The target was an acyl carrier protein from Actinomycetes.

Target sequence: MTTTGLLDRERLRAIVAEVLDLEPDDVTDDASFIDDLGVDSLMALEIVVVLEKRFGVRFAETELRQVTSLDQAYDLVAAKLR

Starting antibody Fv, numbered sequentially along each chain (heavy residues are marked H:, light residues L:, and target residues are unprefixed): VH: QVQLQQPGAELVKPGASVKLSCKASGYTFTKYVIHWVKQRPGRGLEWIGRIRPENGRTAYNEKFKSKATLQVDKPSSTAYMQLSSLTSEDSAVYYCARGPPTPRNGFDYWGQGTTLTVSS VL: QAVVTQESALTTSPGETVTLTCRSSTGAVTNRNFPNWVQEKPDHLFTGLIGGTSNRTPGVPARFSGSLIGDKAALTITGGQTEDEAIYFCALRISKQWVFGGGTKLTVL

Predicted structure:
């Protein structure tokens, strides 16, 4: 089983929604975490930590700035798992 | 122009059900959610719930979960709220209001409301 | 269970600045509550003014602004007009549900 088989967009949406105390369908693919979902810097770090734990990946400091939407989070996790 | 059209009034008997309508125009119906709000004189506003026309998914205020059922008909761009087992406590003005799919801007355009009278 | 509290009434004069506030029984109001402000004018005429703390609905006059002040959401009307006499409701998202405040009756004399 490849590590890419662990990544599912709807699973990722559910994880992000849980961290943000939102319904999954509040977290649209392109919604900005900051501008649309009210994420602050502490919550942004929490999202990163949860993604690292759930998917077994590690993000560089420069990559943290790229986690700005579900689409961006998906692409970044997918790249890490290849 | 964004418009949400609601019938002005409904008169129903206790114990019955009623289905209130909200016809949307002037925007892409599936790109926004529809909220429903109850107003009684002197009691302010109560959020009942919302529905996403794109997929029919709903969220409800716990107080209204057994009272209200939200539906949409995409072809007619119409949202519906059914209220069941009506009592005098359900007599109120009911509004539909539009909002974006995220919680950022929740209630930008409003219908004029339907006055529901539950009379014995 | 959550209660959202607003001033019951405020009085201002044309040209004056007035600030309405919105507090939550569950704690400080933040951007995560997505404060919304709605205006009710006579005969059930509702207009959304502000969402997400400070974002004006298109077409809403620039004299309406939203912010967080201390632990509350605030609606500020800078240079109030006689037509601003209305009831103003705030709504906060708390525990995935929307809760409206009791509304502030603004009188412009």
């Amino acid at each position: 089983m490849t590590t890419t088989g662990l990544l599912d967009r709807e699973r990722l949406r559910a994880i992000v929604a849980e961290v943000l105390d939102l319904e999954p369908d509040d977290v649209t693919d392109d919604a900005s975490f900051i501008d649309d979902l009210g994420v602050d810097s502490l919550m942004a770090l929490e999202i990163v930590v949860v993604l690292e734990k759930r998917f077994g990946v590690r993000f560089a400091e420069t990559e943290l700035r790229q986690v700005t939407s579900l689409d961006q989070a998906y692409d970044l996790v997918a790249a890490k798992l290849r | 122009q964004v418009q949400l059209q609601q019938p002005g009034a409904e008169l129903v008997k206790p114990g019955a059900s009623v289905k209130l309508s909200c016809k949307a125009s002037g925007y892409t119906f599936t790109k926004y959610v529809i909220h429903w709000v109850k107003q009684r004189p002197g009691r302010g506003l109560e959020w009942i719930g919302r529905i996403r026309p794109e997929n029919g998914r709903t969220a409800y205020n716990e107080k209204f979960k057994s009272k209200a059922t939200l539906q949409v008909d995409k072809p007619s761009s119409t949202a519906y709220m059914q209220l069941s087992s009506l009592t005098s406590e359900d007599s109120a003005v009911y509004y539909c209001a539009r909002g974006p799919p995220t919680p950022r801007n929740g209630f930008d355009y409003w219908g004029q409301g339907t006055t529901l009278t539950v009379s014995s | 269970q959550a209660v959202v509290t607003q001033e019951s009434a405020l009085t201002t004069s044309p040209g004056e600045t007035v600030t309405l506030t919105c507090r939550s029984s569950t704690g400080a109001v933040t951007n995560r509550n997505f404060p919304n402000w709605v205006q009710e004018k006579p005969d059930h005429l509702f207009t959304g003014l502000i969402g997400g703390t400070s974002n004006r609905t298109p077409g809403v006059p620039a004299r309406f602004s939203g912010s967080l002040i201390g632990d509350k959401a605030a609606l500020t009307i800078t240079g109030g007009q006689t037509e601003d006499e209305a009831i103003y409701f705030c709504a906060l998202r708390i525990s995935k549900q929307w809760v409206f405040g009791g509304g502030t009756k603004l009188t412009v004399l």

All the structures and binding outcomes here were predicted by computer, and none was measured.

We began with H:D108->E + L:K96->R, and predicted binding surpassed that of the starting design. Position H:108, in CDR-H3, made no steady contact with either side chain. In CDR-L3, L:K96 had rested against the target loop at D21, L22 and E23, whereas arginine formed a salt bridge with D21. That charge pair was the likelier source of the gain, though the substitutions were not tested separately. Both entered the working design.

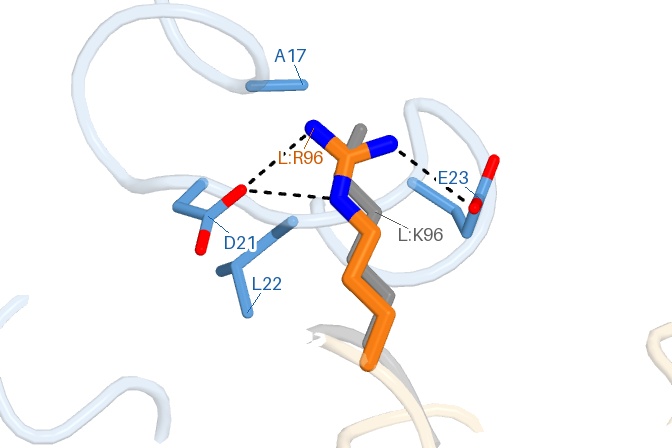
L:K96->R beside target A17, D21, L22 and E23, with the old side chain in gray, the new one in orange and the target's residues in blue. Dashes in these pictures mark polar contacts in a single prediction; only those that persist from model to model count as bonds in the text.

Now consider H:R57->I, which left predicted binding about where it was. This CDR-H2 arginine had formed a salt bridge with D25, and isoleucine merely packed against it. Among other small changes, H:N55 lost its hydrogen bond to D25, while H:R50 picked up salt bridges to D25 and D26. One positive neighbor seemed able to cover for another. We kept the working design.

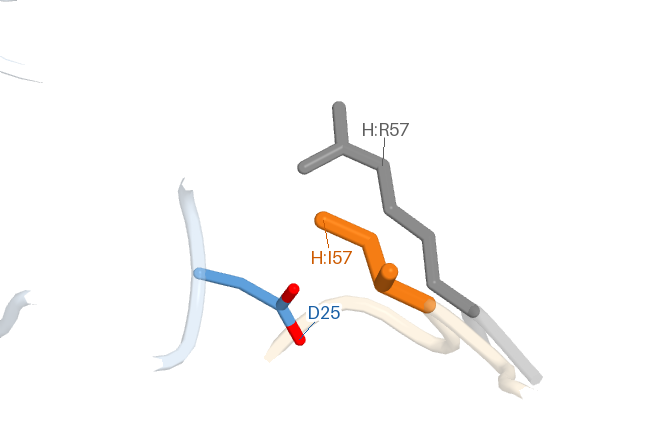
H:R57->I beside target D25.

With L:N31->I + L:R32->Y, predicted binding deteriorated sharply. In CDR-L1, L:N31 had only grazed G38, but L:R32 had hydrogen-bonded to the backbone of L20 and L37 and packed against G38 and M43. Arginine can donate several hydrogen bonds to backbone carbonyls, which tyrosine cannot match. That was a plausible cause, but the variant had no reliable pose to inspect, and we set it aside.

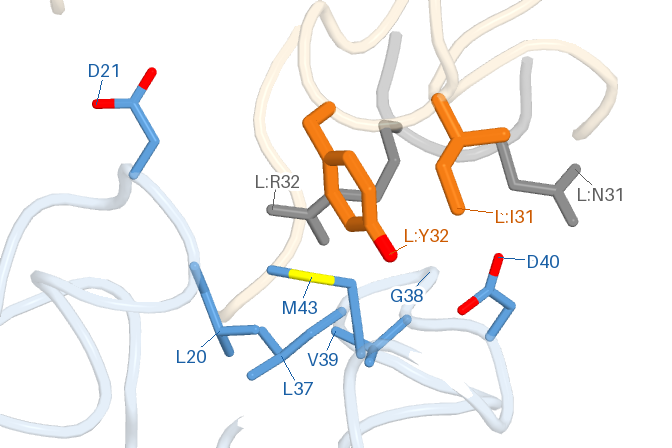
L:N31->I + L:R32->Y near target L20, L37, G38 and M43.

The next change was H:P103->M + L:R32->Y + L:F34->T, and the predicted hold on the target was much looser. Besides removing L:R32 again, it replaced a CDR-H3 proline lying against D26 and a CDR-L1 phenylalanine lying against L37 and G38. With no trustworthy pose, we could not divide the blame, and nothing was retained.

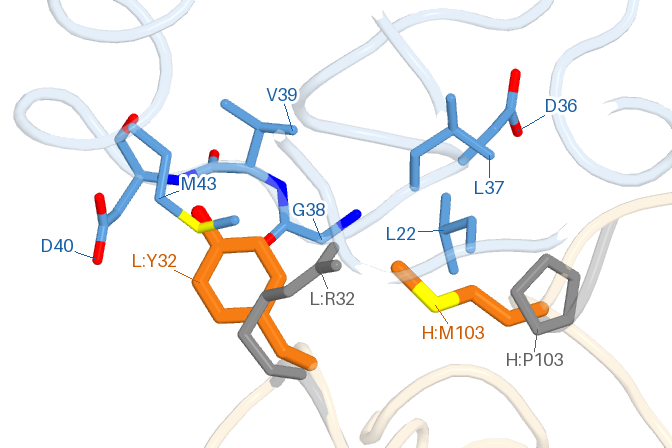
H:P103->M and L:R32->Y, laid onto the earlier pose, near target L22, L37, G38 and M43.

Predicted binding by the H:R57->Y + H:T102->S variant resembled that of the working design. Tyrosine packed against D25 in place of the salt bridge, and H:R50 again engaged D25 and D26. In CDR-H3, H:T102 had packed against D36 and L37, which the smaller serine only brushed. Neither original side chain looked essential, but the working design stayed as it was.

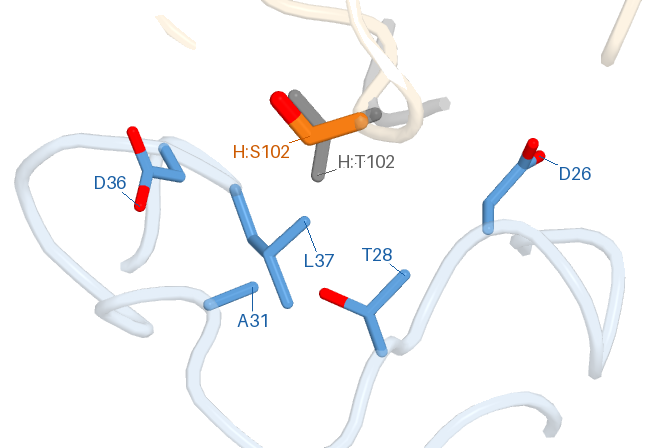
H:T102->S near target D26, D36 and L37.

Then take H:P101->F + L:F34->D + L:R96->G, which greatly worsened predicted binding. The CDR-H3 proline's contact with T28, the phenylalanine's packing and the arginine's salt bridge to D21 were all disturbed at once. Removing a positive charge and adding a negative one probably suited this acidic surface poorly, although no dependable pose emerged to show it. The variant was dropped.

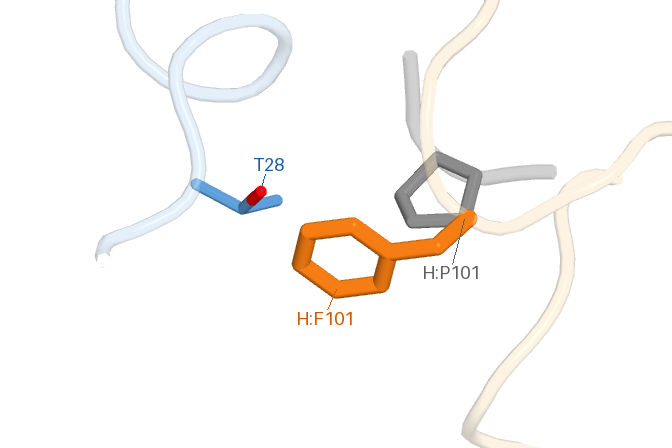
H:P101->F, laid onto the earlier pose, near target T28.

For H:R52->H + H:R104->Y + L:R96->D, predicted binding fell far below that of the working design. All three arginines had made salt bridges: H:R52 in CDR-H2 with D25 and D26, H:R104 in CDR-H3 with D36, and L:R96 with D21. Histidine is mostly neutral, tyrosine is uncharged, and aspartate would be expected to repel D21. The pose was uncertain, so lost charge pairing remained an inference. We kept none of these.

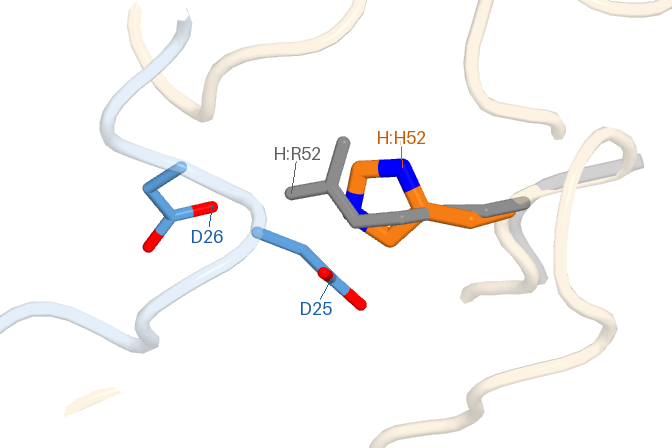
H:R52->H, laid onto the earlier pose, near target D25 and D26.

The following step made H:R52->A + H:R57->M + H:P101->R, and the modelled grip loosened. Two arginines that paired with D25 went together, perhaps more than their neighbors could cover. An arginine in place of the proline beside T28 did not rescue the variant, which could not be placed with confidence and was discarded.

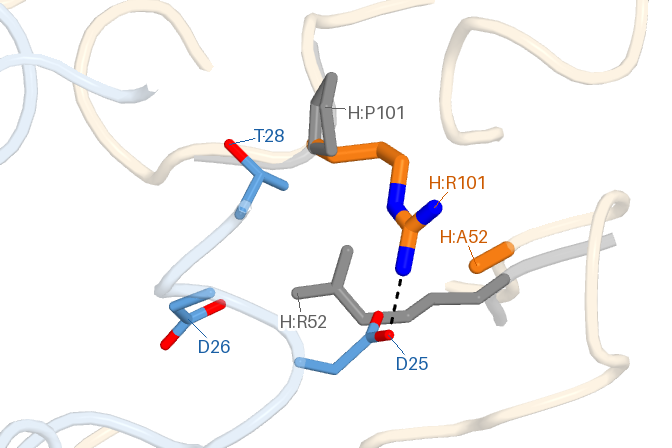
H:R52->A and H:P101->R near target D25, D26 and T28.

Binding by the H:R52->F + L:R32->E + L:F34->A variant was predicted to trail the working design by a wide margin. Phenylalanine could not pair with D25 and D26, glutamate could not donate the backbone hydrogen bonds of L:R32, and alanine removed the ring beside L37 and G38. No convincing pose told us which mattered, and the working design stood.

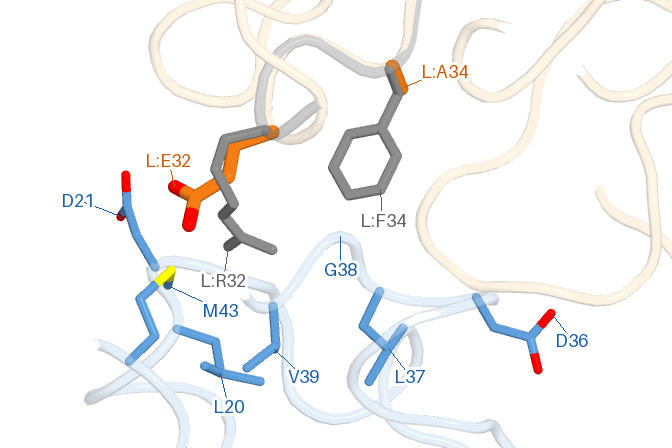
L:R32->E and L:F34->A, laid onto the earlier pose, near target L20, D21, L37 and G38.

Consider next H:R52->Y + L:R96->K, which left predicted binding roughly unchanged. Tyrosine still packed against D25 but gave up both salt bridges. Lysine lay along D21, L22 and E23, this time forming salt bridges with both D21 and E23. A gain there may have offset the loss, and a charge at H:52 was evidently not indispensable. The pair was not adopted.

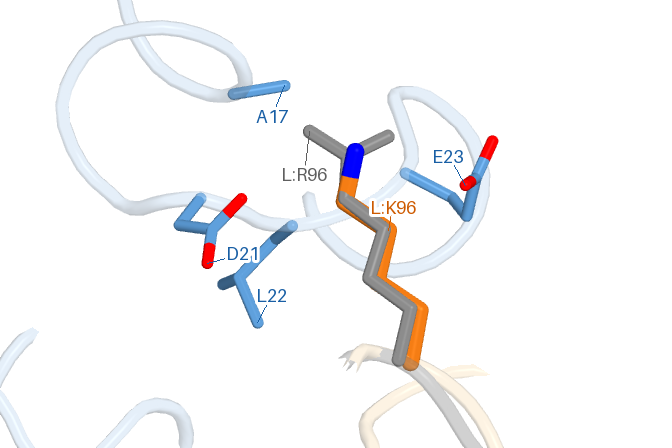
L:R96->K beside target A17, D21, L22 and E23.

With L:F34->A alone, predicted binding improved. Phenylalanine had packed against L37 and G38, while alanine made no steady contact, and the pose shifted. H:R50 gained salt bridges to D25 and D26, H:R57 traded its salt bridge for packing on D25, and the contacts from H:N55 to D25 and H:P101 to T28 disappeared. L:R32 now hydrogen-bonded to the backbone of E18 and V19, and H:P103 sat against L22, D26 and L37. The ring may have been obstructing a better fit, so a residue in contact was not necessarily helping. This became the working design.

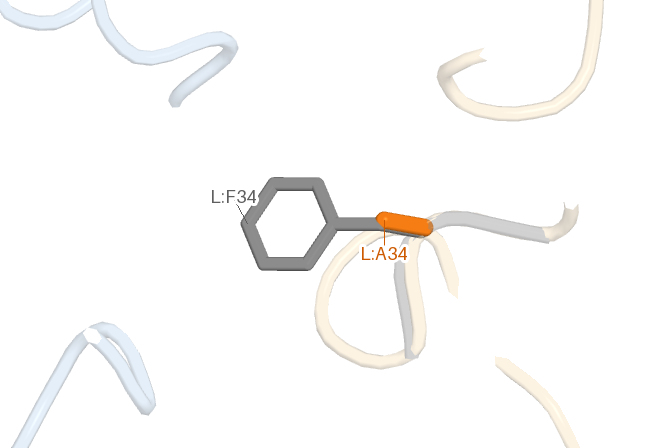
L:F34->A, with the old binder laid onto the new pose and no target residue close enough to draw.

From there, the change was H:R52->Q + L:R32->L + L:S95->V, and the predicted hold was looser. Glutamine lost steady contact with D25 and D26, and the H:R50 salt bridges went too. Leucine packed against L20 and M43 but could not bond to the backbone of E18 and V19. In CDR-L3, valine barely reached D21, where L:S95 had made a backbone hydrogen bond. New salt bridges from H:R57 to D25 and L:R96 to E23 apparently fell short of compensating, and we moved on without the variant.

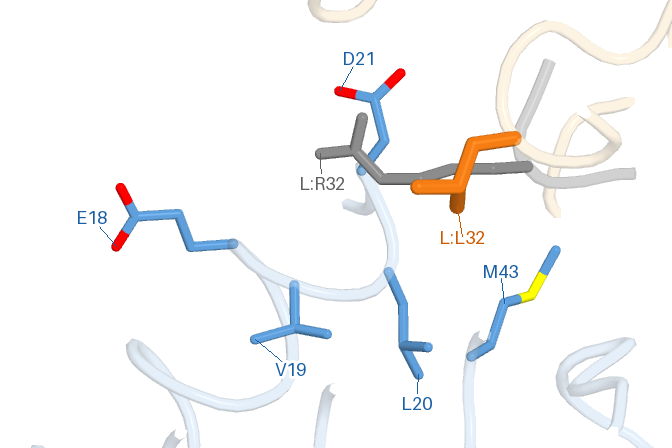
L:R32->L near target E18, V19, L20, D21 and M43.

Predicted binding by the H:P103->N + L:R32->D variant lagged far behind the working design. Asparagine put a polar group where proline had met two leucines, and aspartate put a negative charge where arginine had met backbone carbonyls and D21. Either could have hurt, and no reliable pose was found. Neither was kept.

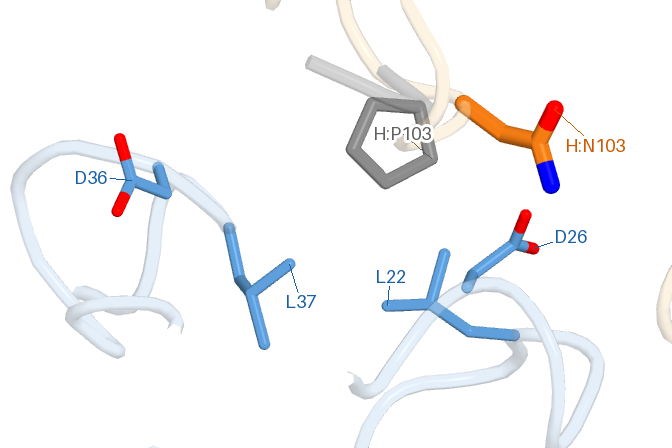
H:P103->N, laid onto the earlier pose, near target L22, D26, D36 and L37.

Now take H:P103->Y on its own, which worsened predicted binding severely. Of the proline's partners, L22, D26 and L37, tyrosine retained only L22. H:R104 also lost its hydrogen bond to the L20 backbone, and H:A59 lost its packing on E23. Proline's compact, rigid ring probably both fitted this spot and shaped the loop, so it stayed.

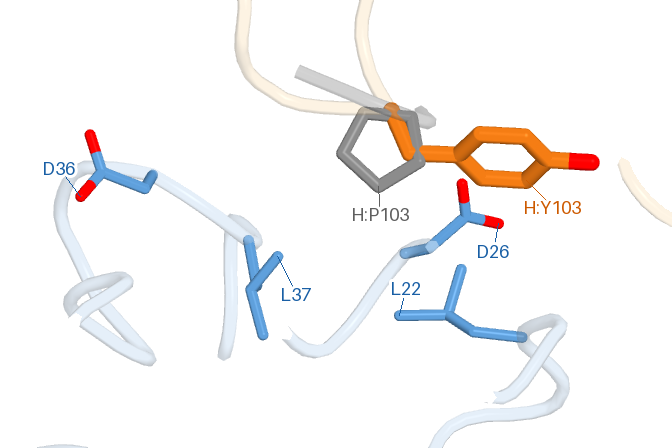
H:P103->Y among target L22, D26, D36 and L37.

For H:R52->K + H:T102->S + L:I94->T, predicted binding rose above that of the working design. Lysine kept the salt bridges to D25 and D26 and added packing and a hydrogen bond to the D25 backbone. Serine only skimmed D36, against which threonine had packed. In CDR-L3, L:I94 had scarcely touched D21, whereas L:T94 made a backbone hydrogen bond with it, although L:R96 stopped packing there. The added hydrogen bonds offered a reasonable explanation, but no single substitution could be credited. All three joined the working design.

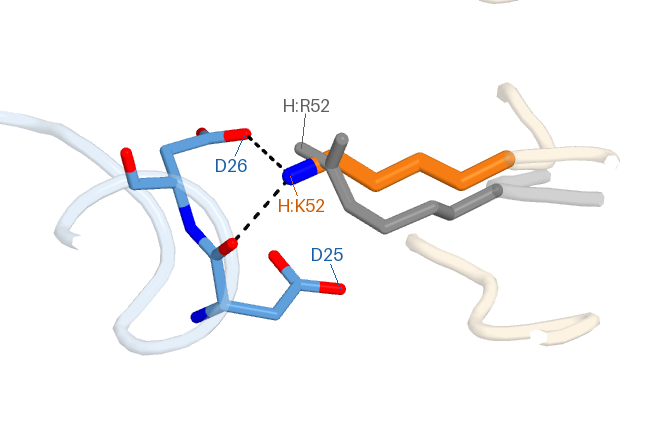
H:R52->K beside target D25 and D26.

We then changed L:R32->M + L:R96->K, and the predicted hold became far looser. Methionine packed against L20 and M43 but lost the hydrogen bonds to E18 and V19. Lysine gained a salt bridge to E18 but lost arginine's hydrogen bond to the L22 backbone, and the bond between L:T94 and D21 vanished. Since lysine had been tolerated earlier, albeit in another pose, losing L:R32 was the stronger suspect. The pair was rejected.

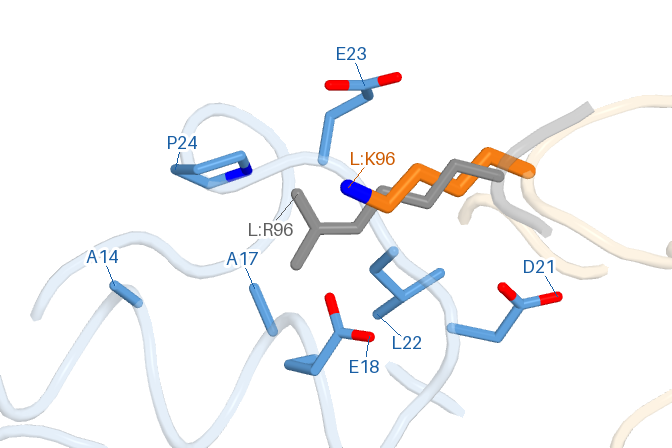
L:R96->K near target E18, D21, L22 and E23.

The best design overall therefore carried H:R52->K + H:T102->S + H:D108->E + L:F34->A + L:I94->T + L:K96->R. It was predicted to bind far better than the start, with moderate confidence in the modelled interface.

Final sequence: VH: QVQLQQPGAELVKPGASVKLSCKASGYTFTKYVIHWVKQRPGRGLEWIGRIKPENGRTAYNEKFKSKATLQVDKPSSTAYMQLSSLTSEDSAVYYCARGPPSPRNGFEYWGQGTTLTVSS VL: QAVVTQESALTTSPGETVTLTCRSSTGAVTNRNAPNWVQEKPDHLFTGLIGGTSNRTPGVPARFSGSLIGDKAALTITGGQTEDEAIYFCALRTSRQWVFGGGTKLTVL

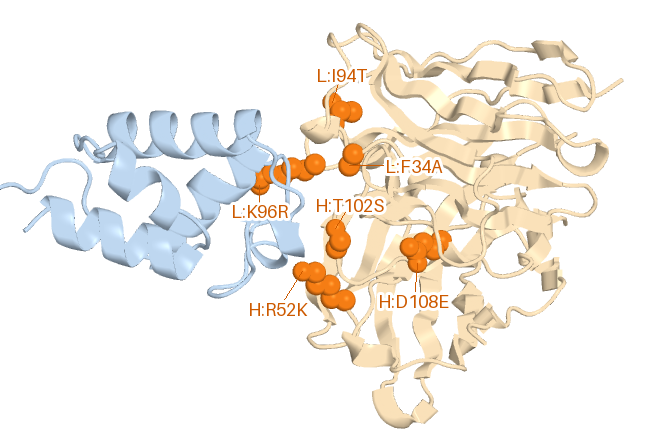
The whole final complex, with the target in pale blue, the binder in pale orange and the side chains that differ from the start as orange spheres.

So what did this target want? The predictions favored positive side chains facing D25 and D26, supplied by H:R50 and H:K52, with latitude at H:57. They also favored hydrogen bonds to the target's backbone: L:R32 to E18 and V19, H:R104 to L20 and L37, and the CDR-L3 stretch from L:R93 to L:R96 around D21 and L22. Every variant lacking L:R32 fared worse, though each carried other substitutions too.

For shape, the predictions favored proline at H:103, against L22, D26 and L37, and a small alanine at L:34. They argued against a bulky ring at H:103, against acidic substitutions in the light-chain loops facing this already acidic surface, and against trading the hydrogen bonds of L:R32 for hydrophobic packing alone.